# Fitting a minibinder to a TIGR04255 family protein

Let's begin with the surface our binder covers: a stretch of beta strands, edged by loops, on a TIGR04255 family protein from Jiangella. Glutamines and charged side chains lie among small hydrophobic patches.

The target sequence: MAAPKIALEAASVVIRGQFNPAVFSPSWFLLNGLIGQAEASAAKVDAIAAPVASFKVDWLQIHVQTETLQVLTEKTDAYESLRDVAVGILAALPGTPISQLGINRQVHFAVDNAREWHAVGDSLVRNDFWEDVLILPGMADVTTWGVRPDKYSGFIQVQVQPSARVDFGVFVAYNDHYNLSIVESQPASREEFGSARPTAGEVPLSSEKAAIAVEVLTDQWSESMKRSQRVVQRVAAQRAGA

Our starting minibinder, 73 residues long: MKVFVFLRKKGGSILQRNFSDLFFNNFKIQFIFDLIKSIENKDYSDEELEILLSVLRKLADEEGFDVEVVYED

Backbone model:
Amino acid sequence: MAAPKIALEAASVVIRGQFNPAVFSPSWFLLNGLIGQAEASAAKVDAIAAPVASFKVDWLQIHVQTETLQVLTEKTDAYESLRDVAVGILAALPGTPISQLGINRQVHFAVDNAREWHAVGDSLVRNDFWEDVLILPGMADVTTWGVRPDKYSGFIQVQVQPSARVDFGVFVAYNDHYNLSIVESQPASREEFGSARPTAGEVPLSSEKAAIAVEVLTDQWSESMKRSQRVVQRVAAQRAGA
Amino acid sequence: MKVFVFLRKKGGSILQRNFSDLFFNNFKIQFIFDLIKSIENKDYSDEELEILLSVLRKLADEEGFDVEVVYED
Repeated sequence: MAAPKIALEAASVVIRGQFNPAVFSPSWFLLNGLIGQAEASAAKVDAIAAPVASFKVDWLQIHVQTETLQVLTEKTDAYESLRDVAVGILAALPGTPISQLGINRQVHFAVDNAREWHAVGDSLVRNDFWEDVLILPGMADVTTWGVRPDKYSGFIQVQVQPSARVDFGVFVAYNDHYNLSIVESQPASREEFGSARPTAGEVPLSSEKAAIAVEVLTDQWSESMKRSQRVVQRVAAQRAGA
Repeated sequence: MKVFVFLRKKGGSILQRNFSDLFFNNFKIQFIFDLIKSIENKDYSDEELEILLSVLRKLADEEGFDVEVVYED
């Protein structure tokens, strides 16, 4: 099967925690070696303030609120630099409470025609289930969760939609989620999967969670990017099922 | 005072308030919805709220949306 025609893509790292957004200025990034002088001097700043920080440089966008930090890039040759910025932020803030880490990739790929486009959606949604109550039913949004394949807590989530941005486009959002607040056994079977268990009340130390996040970003990044590509290829392969 | 935030697609007629699950087609939209959730669910000073709304309007404008804000006692 030919590789899908990727029209748009981006990657992000999202960290949930307790942040002081006013810290995250271009000069703070420069001081900590996360961006260069030319980048910091040319930054486009929306705000650096107590409730929110938002700015961008040539290849990197930074968005911070008190409970969420996001760094992202639309430059495919900068994905490893994105990982390194996230590691550097965590290294510069070792006492900051964090609870979740997400490694994300978003792709819009194009297929050749309407037939192939419908074949993708039809593979993901049982249209025959809906035909007696909906006229010309079609997939609008499918989100699927999977158990993590490693020792870490969390899940892998994939969302597929028609692209709002690309003609005959399919949008795939890959969310590789790590829950740093919960130590849970992985489900052994489908019967265990989907059953929510209450989280114990005690939370590991912030320095332990930051170290886990750095370990994940360092050790799991390459596999995460490879998995995201396998996901995109798997979805795109459905265009042949017409 | 409660604040409600609505997005209107430029050239569109429909206000959108809760479409993060339906329009998760880029990372900036996700941050915009997180901003809206924060504005609606937390108590901010007038000065802080003004900053948040300024950032929200800038980012929403870049993504093709106008922002409408409704205040309720």

The binder meets this surface with two helices and neighboring loops. Its first helix reaches target Gln106 and Gln65, while its second lies over target Pro51 and Val52. Structures and outcomes here are computed rather than measured, with each effect reflecting how a model judges the predicted interface.

## Round 1: Position 25

Once alanine is introduced in place of Asn25, the design becomes a tighter binder in the prediction. Asparagine, in the loop before the first helix, contacts target His108, Gln161, Ala164 and Phe171. Alanine instead rests against target Gln157 and Ala173. The pose shifts, and binder Asn26, Lys28 and Phe31 all find new interactions. A small side chain may let the whole binder settle differently. We keep this mutation, and the variant becomes the current lead.

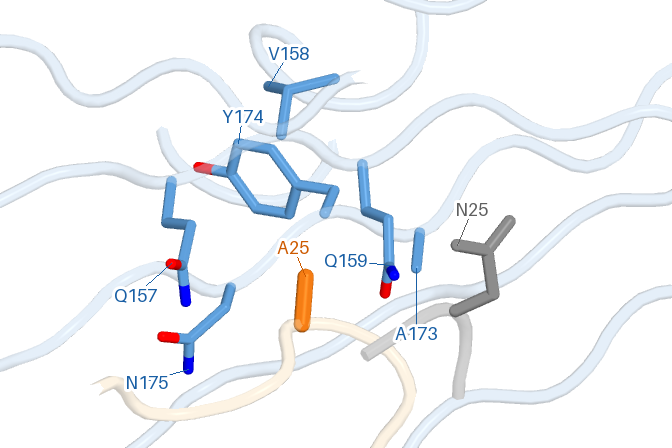
Alanine (orange) in place of Asn25 (gray), with the old binder laid onto the new pose and target residues including Gln157, Gln159 and Ala173 in blue. Here and below, any dashes link polar atoms that lie close in one sampled model; the text counts only contacts that most of the models share.

## Round 2: Position 34

The bottom line on threonine in place of Asp34 is poorer predicted binding. This first-helix aspartate forms a salt bridge with target Arg16, whereas neutral threonine hydrogen-bonds to target Gln65. The binder shifts, losing packing at its Ala25 and Asn26, so the charge pair probably helps hold it in position. Asp34 stays.

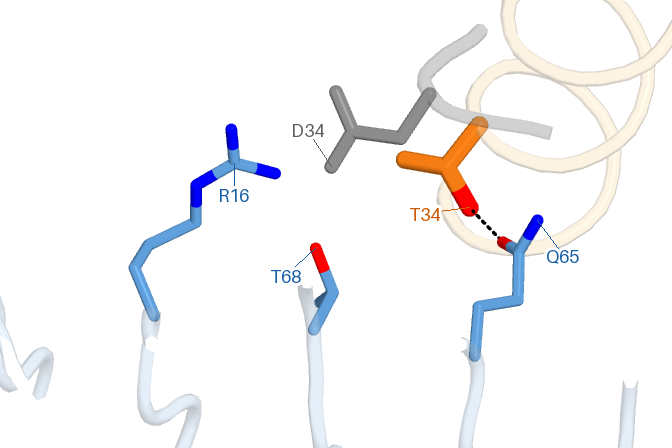
Threonine in place of Asp34, with target Arg16, Gln65 and Thr68.

## Round 3: Position 25

In the modelled complex, proline in place of Ala25 makes binding far less favorable than in the current lead. Proline lies against target Phe171 instead of Gln157 and Ala173, and binder Lys28 loses its salt bridge to target Glu74. Proline restricts the backbone and has no amide hydrogen to donate, either of which could trouble this loop.

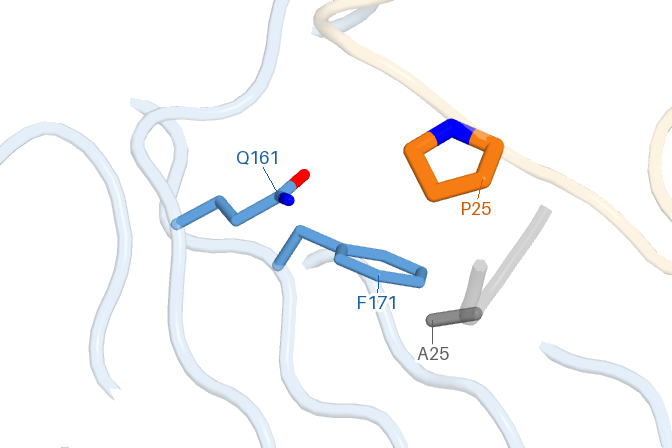
Proline in place of Ala25, with target Gln161 and Phe171 and the old binder laid onto the new pose.

## Round 4: Position 24

Once we put threonine in place of Phe24, the binder is predicted to hold more tightly. For all its size, the phenylalanine in this loop only grazes target Gln157 and Gln159. Threonine hydrogen-bonds to that Gln159, and binder Asn26 gains a hydrogen bond to target Gln106. A small polar residue seems better matched to these amides. Thr24 joins Ala25 in the current lead.

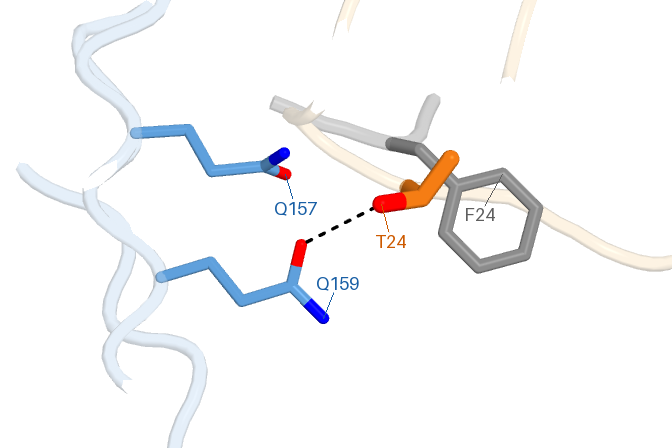
Threonine in place of Phe24, with target Gln157 and Gln159.

## Round 5: Position 27

For tyrosine in place of Phe27, the computed verdict is poorer binding. Early in the first helix, phenylalanine nestles among target Ala10, Ala11, Ser12, Leu72, Asn104, Arg105 and Gln106. Tyrosine loses touch with both alanines and the arginine, and gives up the backbone hydrogen bond to target Gln106. The site apparently accommodates the added hydroxyl poorly, and we keep phenylalanine.

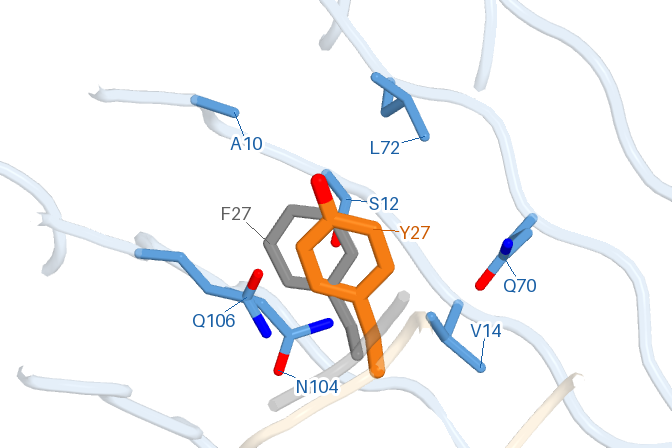
Tyrosine in place of Phe27, with target Ser12, Leu72, Asn104 and Gln106.

## Round 6: Position 55

Modelled with isoleucine in place of Val55, the design binds about as favorably as the current lead. From the second helix, valine touches target Val52, while the larger isoleucine also reaches target Asp46, Ala47 and Ser54. Notice that broader contact brings no clear benefit here. Valine stays.

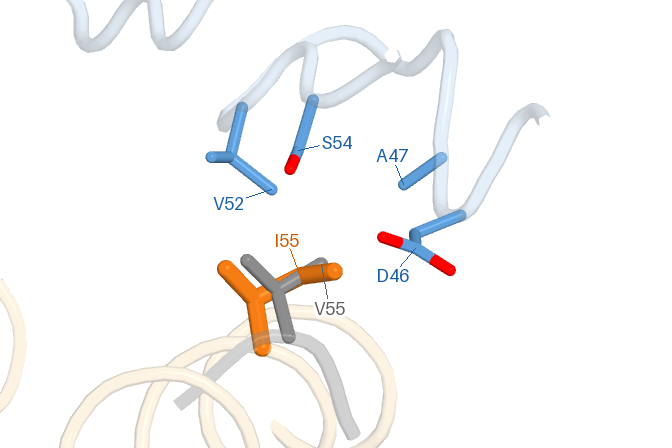
Isoleucine in place of Val55, with target Asp46, Ala47, Val52 and Ser54.

## Round 7: Position 62

With aspartate in place of Glu62, predicted binding becomes neither clearly tighter nor weaker. The shorter acid loses the second helix's salt bridge to target Lys56 but retains a backbone hydrogen bond to target Arg165. That bridge seems to contribute little, and the current lead stands.

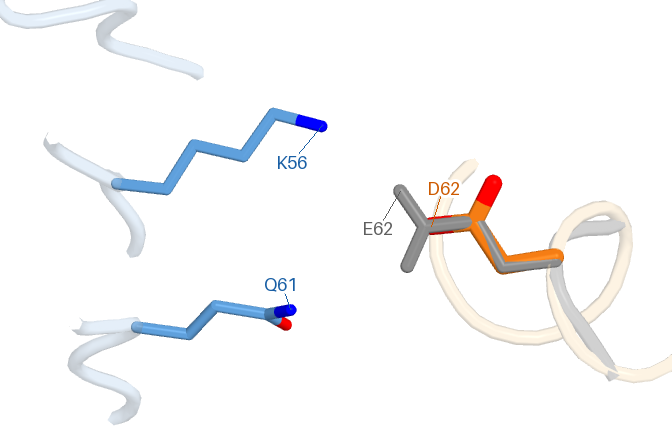
Aspartate in place of Glu62, with target Lys56 and Gln61.

## Round 8: Position 26

The upshot of glutamine in place of Asn26 is far poorer predicted binding. This loop asparagine hydrogen-bonds to target Gln106 and leans on target Phe171. Glutamine, one methylene longer, bonds to target Gln159 instead. The pose moves, and binder Thr24 and Ala25 both lose their hydrogen bonds to that same residue. The longer amide may be taking its neighbors' partner.

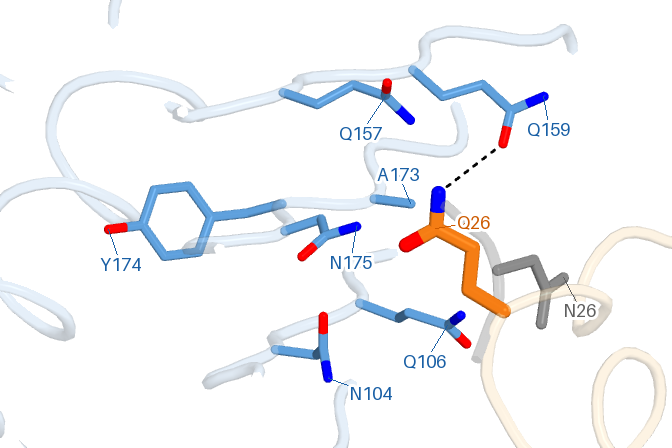
Glutamine in place of Asn26, with target Gln106, Gln159 and Ala173.

## Round 9: Position 59

In the computed complex, the variant with arginine in place of Leu59 binds about as well as the current lead. Either side chain reaches from the second helix to target His63. Arginine adds a salt bridge to target Asp46 and a hydrogen bond to target Ser54, but also approaches the target's positive Lys56. Attraction and repulsion may cancel, and leucine remains.

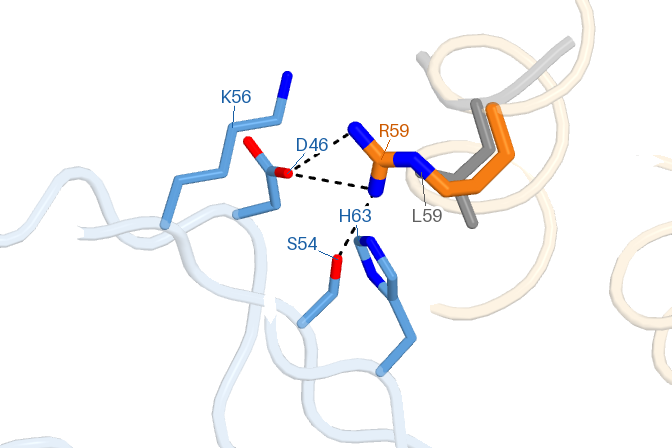
Arginine in place of Leu59, with target Asp46, Ser54, Lys56 and His63.

## Round 10: Position 27

Once glutamate stands in place of Phe27, we have a weaker predicted binder. Glutamate touches target Val14 and Asn104 and finds hydrogen bonds to target Gln70 and Asn175, but most of the ring's packing disappears. The new bonds probably cannot repay that loss, plus the cost of drawing a charge out of water.

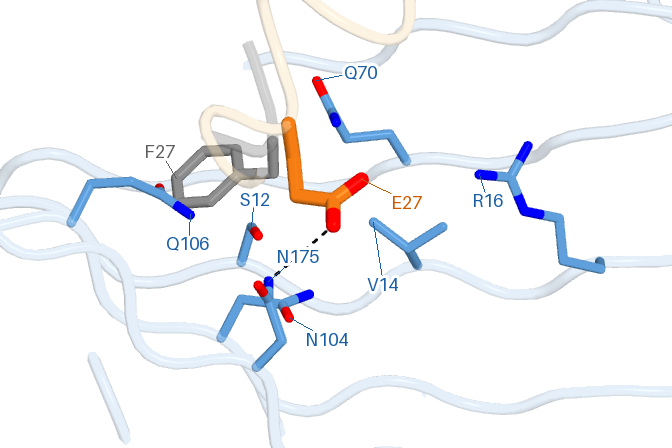
Glutamate in place of Phe27, with target Val14, Gln70, Asn104 and Asn175.

## Round 11: Position 27

The bottom line on glutamine in place of Phe27 is poorer computed binding. Like glutamate, it trades the ring's broad contact for packing against target Val14 and Asn104, and binder Asn26 loses its bond to target Gln106. Because glutamine is neutral, charge alone is unlikely to explain the trouble at this position.

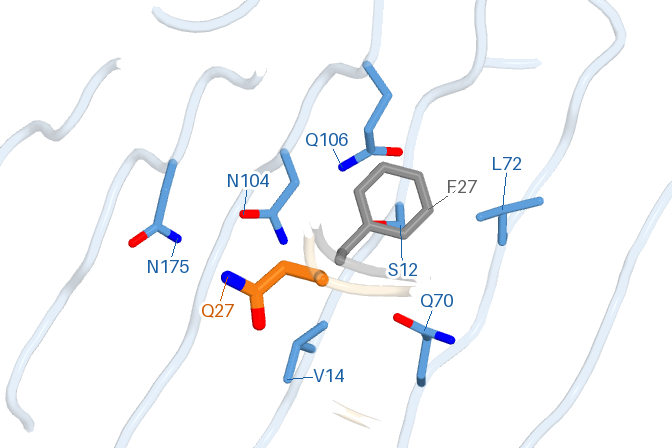
Glutamine in place of Phe27, with target Val14, Asn104 and Gln106.

## Round 12: Position 38

When glycine is modelled in place of Ser38, binding is about as favorable as in the current lead. This first-helix serine only brushes target Gln65, and glycine makes no lasting contact. There is apparently little to lose here, and we leave serine as it is.

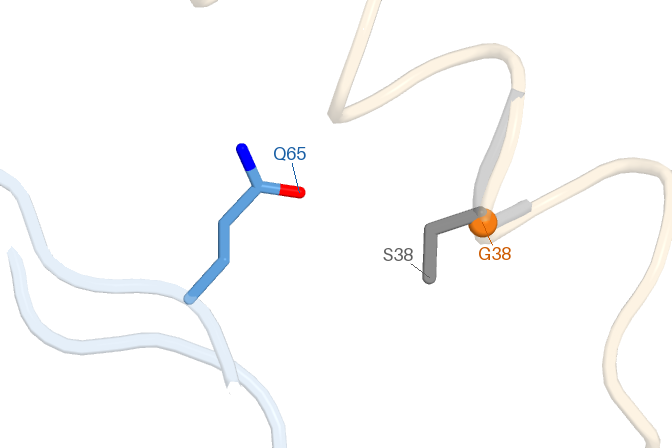
Glycine in place of Ser38, with target Gln65.

## Round 13: Position 63

Put glutamine in place of the binder's Glu63, and predicted affinity hardly moves. A salt bridge from the second helix to target Arg165 dwindles to a glancing contact. Water competes well for charged groups, which may explain why this pair matters so little. The mutation is not carried forward.

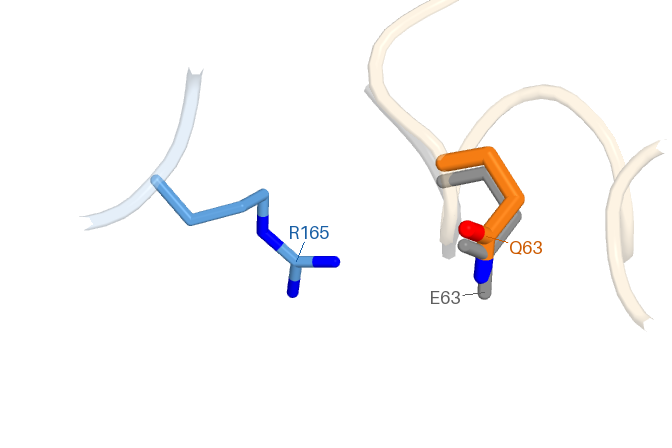
Glutamine in place of Glu63, with target Arg165.

## Round 14: Position 28

For serine in place of Lys28, the prediction is much poorer binding. Lysine reaches from the first helix to pair with target Glu74, while short, neutral serine merely skims target Gln70 and Leu72. The binder shifts, and its Thr24, Ala25 and Asn26 all lose hydrogen bonds. This salt bridge seems to keep the adjoining loop aligned with its partners.

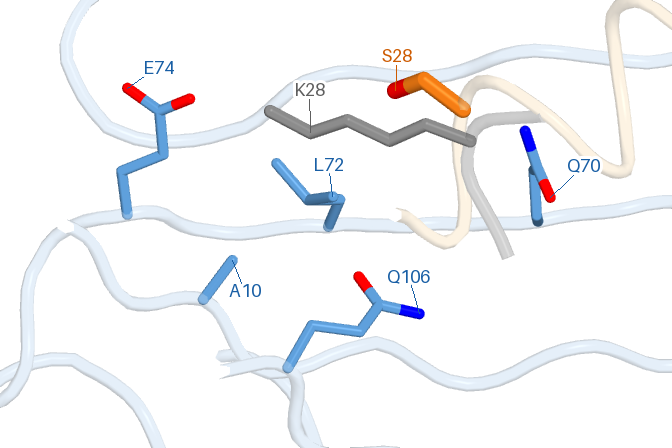
Serine in place of Lys28, with target Gln70, Leu72 and Glu74.

## Round 15: Position 31

In the modelled complex, tryptophan in place of Phe31 roughly matches the current lead. This first-helix phenylalanine lies across target His63, Val64, Gln65, Thr68 and Gln70. Tryptophan exchanges target Thr68 for Val52 and adds a hydrogen bond to the backbone of target His63. There seems to be room for a bigger ring but no reward, so phenylalanine stays.

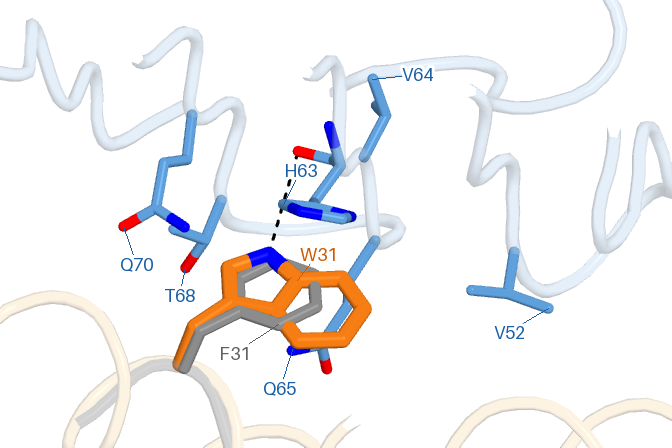
Tryptophan in place of Phe31, with target Val52, His63, Gln65 and Gln70.

## Round 16: Position 31

Once tyrosine is introduced in place of Phe31, the design is predicted to bind neither appreciably better nor worse. Tyrosine preserves most of the ring's contacts, replacing packing against target Val64 with a hydrogen bond to its backbone. This patch appears to accept various aromatics, and the current lead is unchanged.

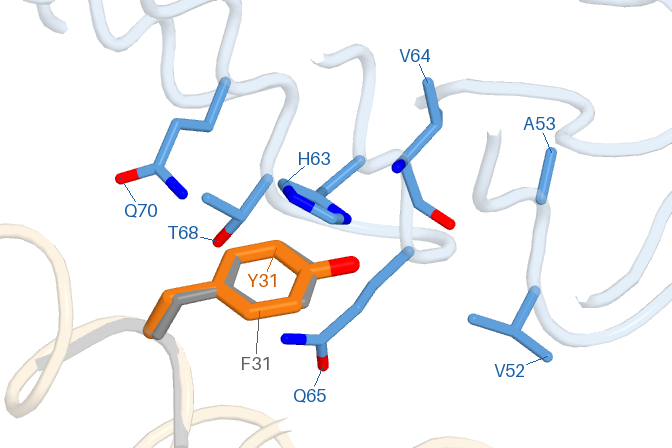
Tyrosine in place of Phe31, with target His63, Val64, Gln65 and Thr68.

## Round 17: Position 27

The upshot of alanine in place of Phe27 is poorer predicted binding. Where the ring packs broadly, alanine scarcely reaches target Ser12, Gln70 and Gln106, and binder Asn26 again loses its hydrogen bond. Taken with tyrosine, glutamate and glutamine, this suggests that the site favors both the shape and the nonpolar character of phenylalanine.

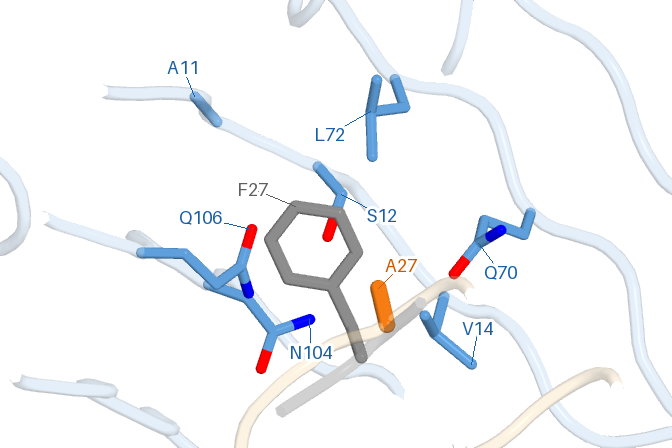
Alanine in place of Phe27, with target Ser12, Gln70, Leu72 and Gln106.

## What this target wants from a binder

Our best design carries threonine in place of Phe24 and alanine in place of Asn25. It is predicted to bind far better than the start, with a confidently modelled interface.

Its sequence: MKVFVFLRKKGGSILQRNFSDLFTANFKIQFIFDLIKSIENKDYSDEELEILLSVLRKLADEEGFDVEVVYED

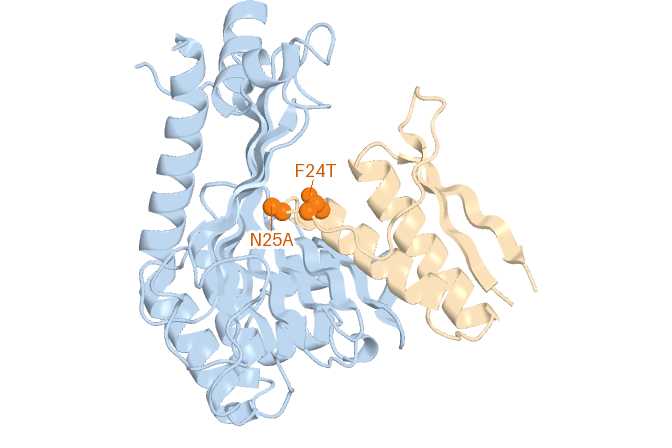
The final complex, with the target pale blue, the binder pale orange, and the changed side chains, Thr24 and Ala25, as orange spheres.

The predictions favor a closely fitted segment from binder positions 24 to 28. They prefer small, polar threonine at 24 for target Gln159, compact alanine at 25 against target Ala173, and asparagine's short amide at 26 for target Gln106. Next come phenylalanine at 27, filling the site by target Ser12 and Leu72, and a long, positive lysine at 28 for target Glu74. Further along the helix, they accept any of the tested aromatics at 31 and favor aspartate at 34, opposite target Arg16.

The binder's second helix covers target Pro51 and Val52 with largely nonpolar contacts and is more forgiving at the positions tested. Extra packing there, or a salt bridge gained or lost, leaves predicted binding about level.

Above all, the predictions argue against proline at binder position 25, a longer amide at 26 and a short, neutral residue at 28. They also disfavor replacing the binder's Phe27 or giving up the charge of its Asp34.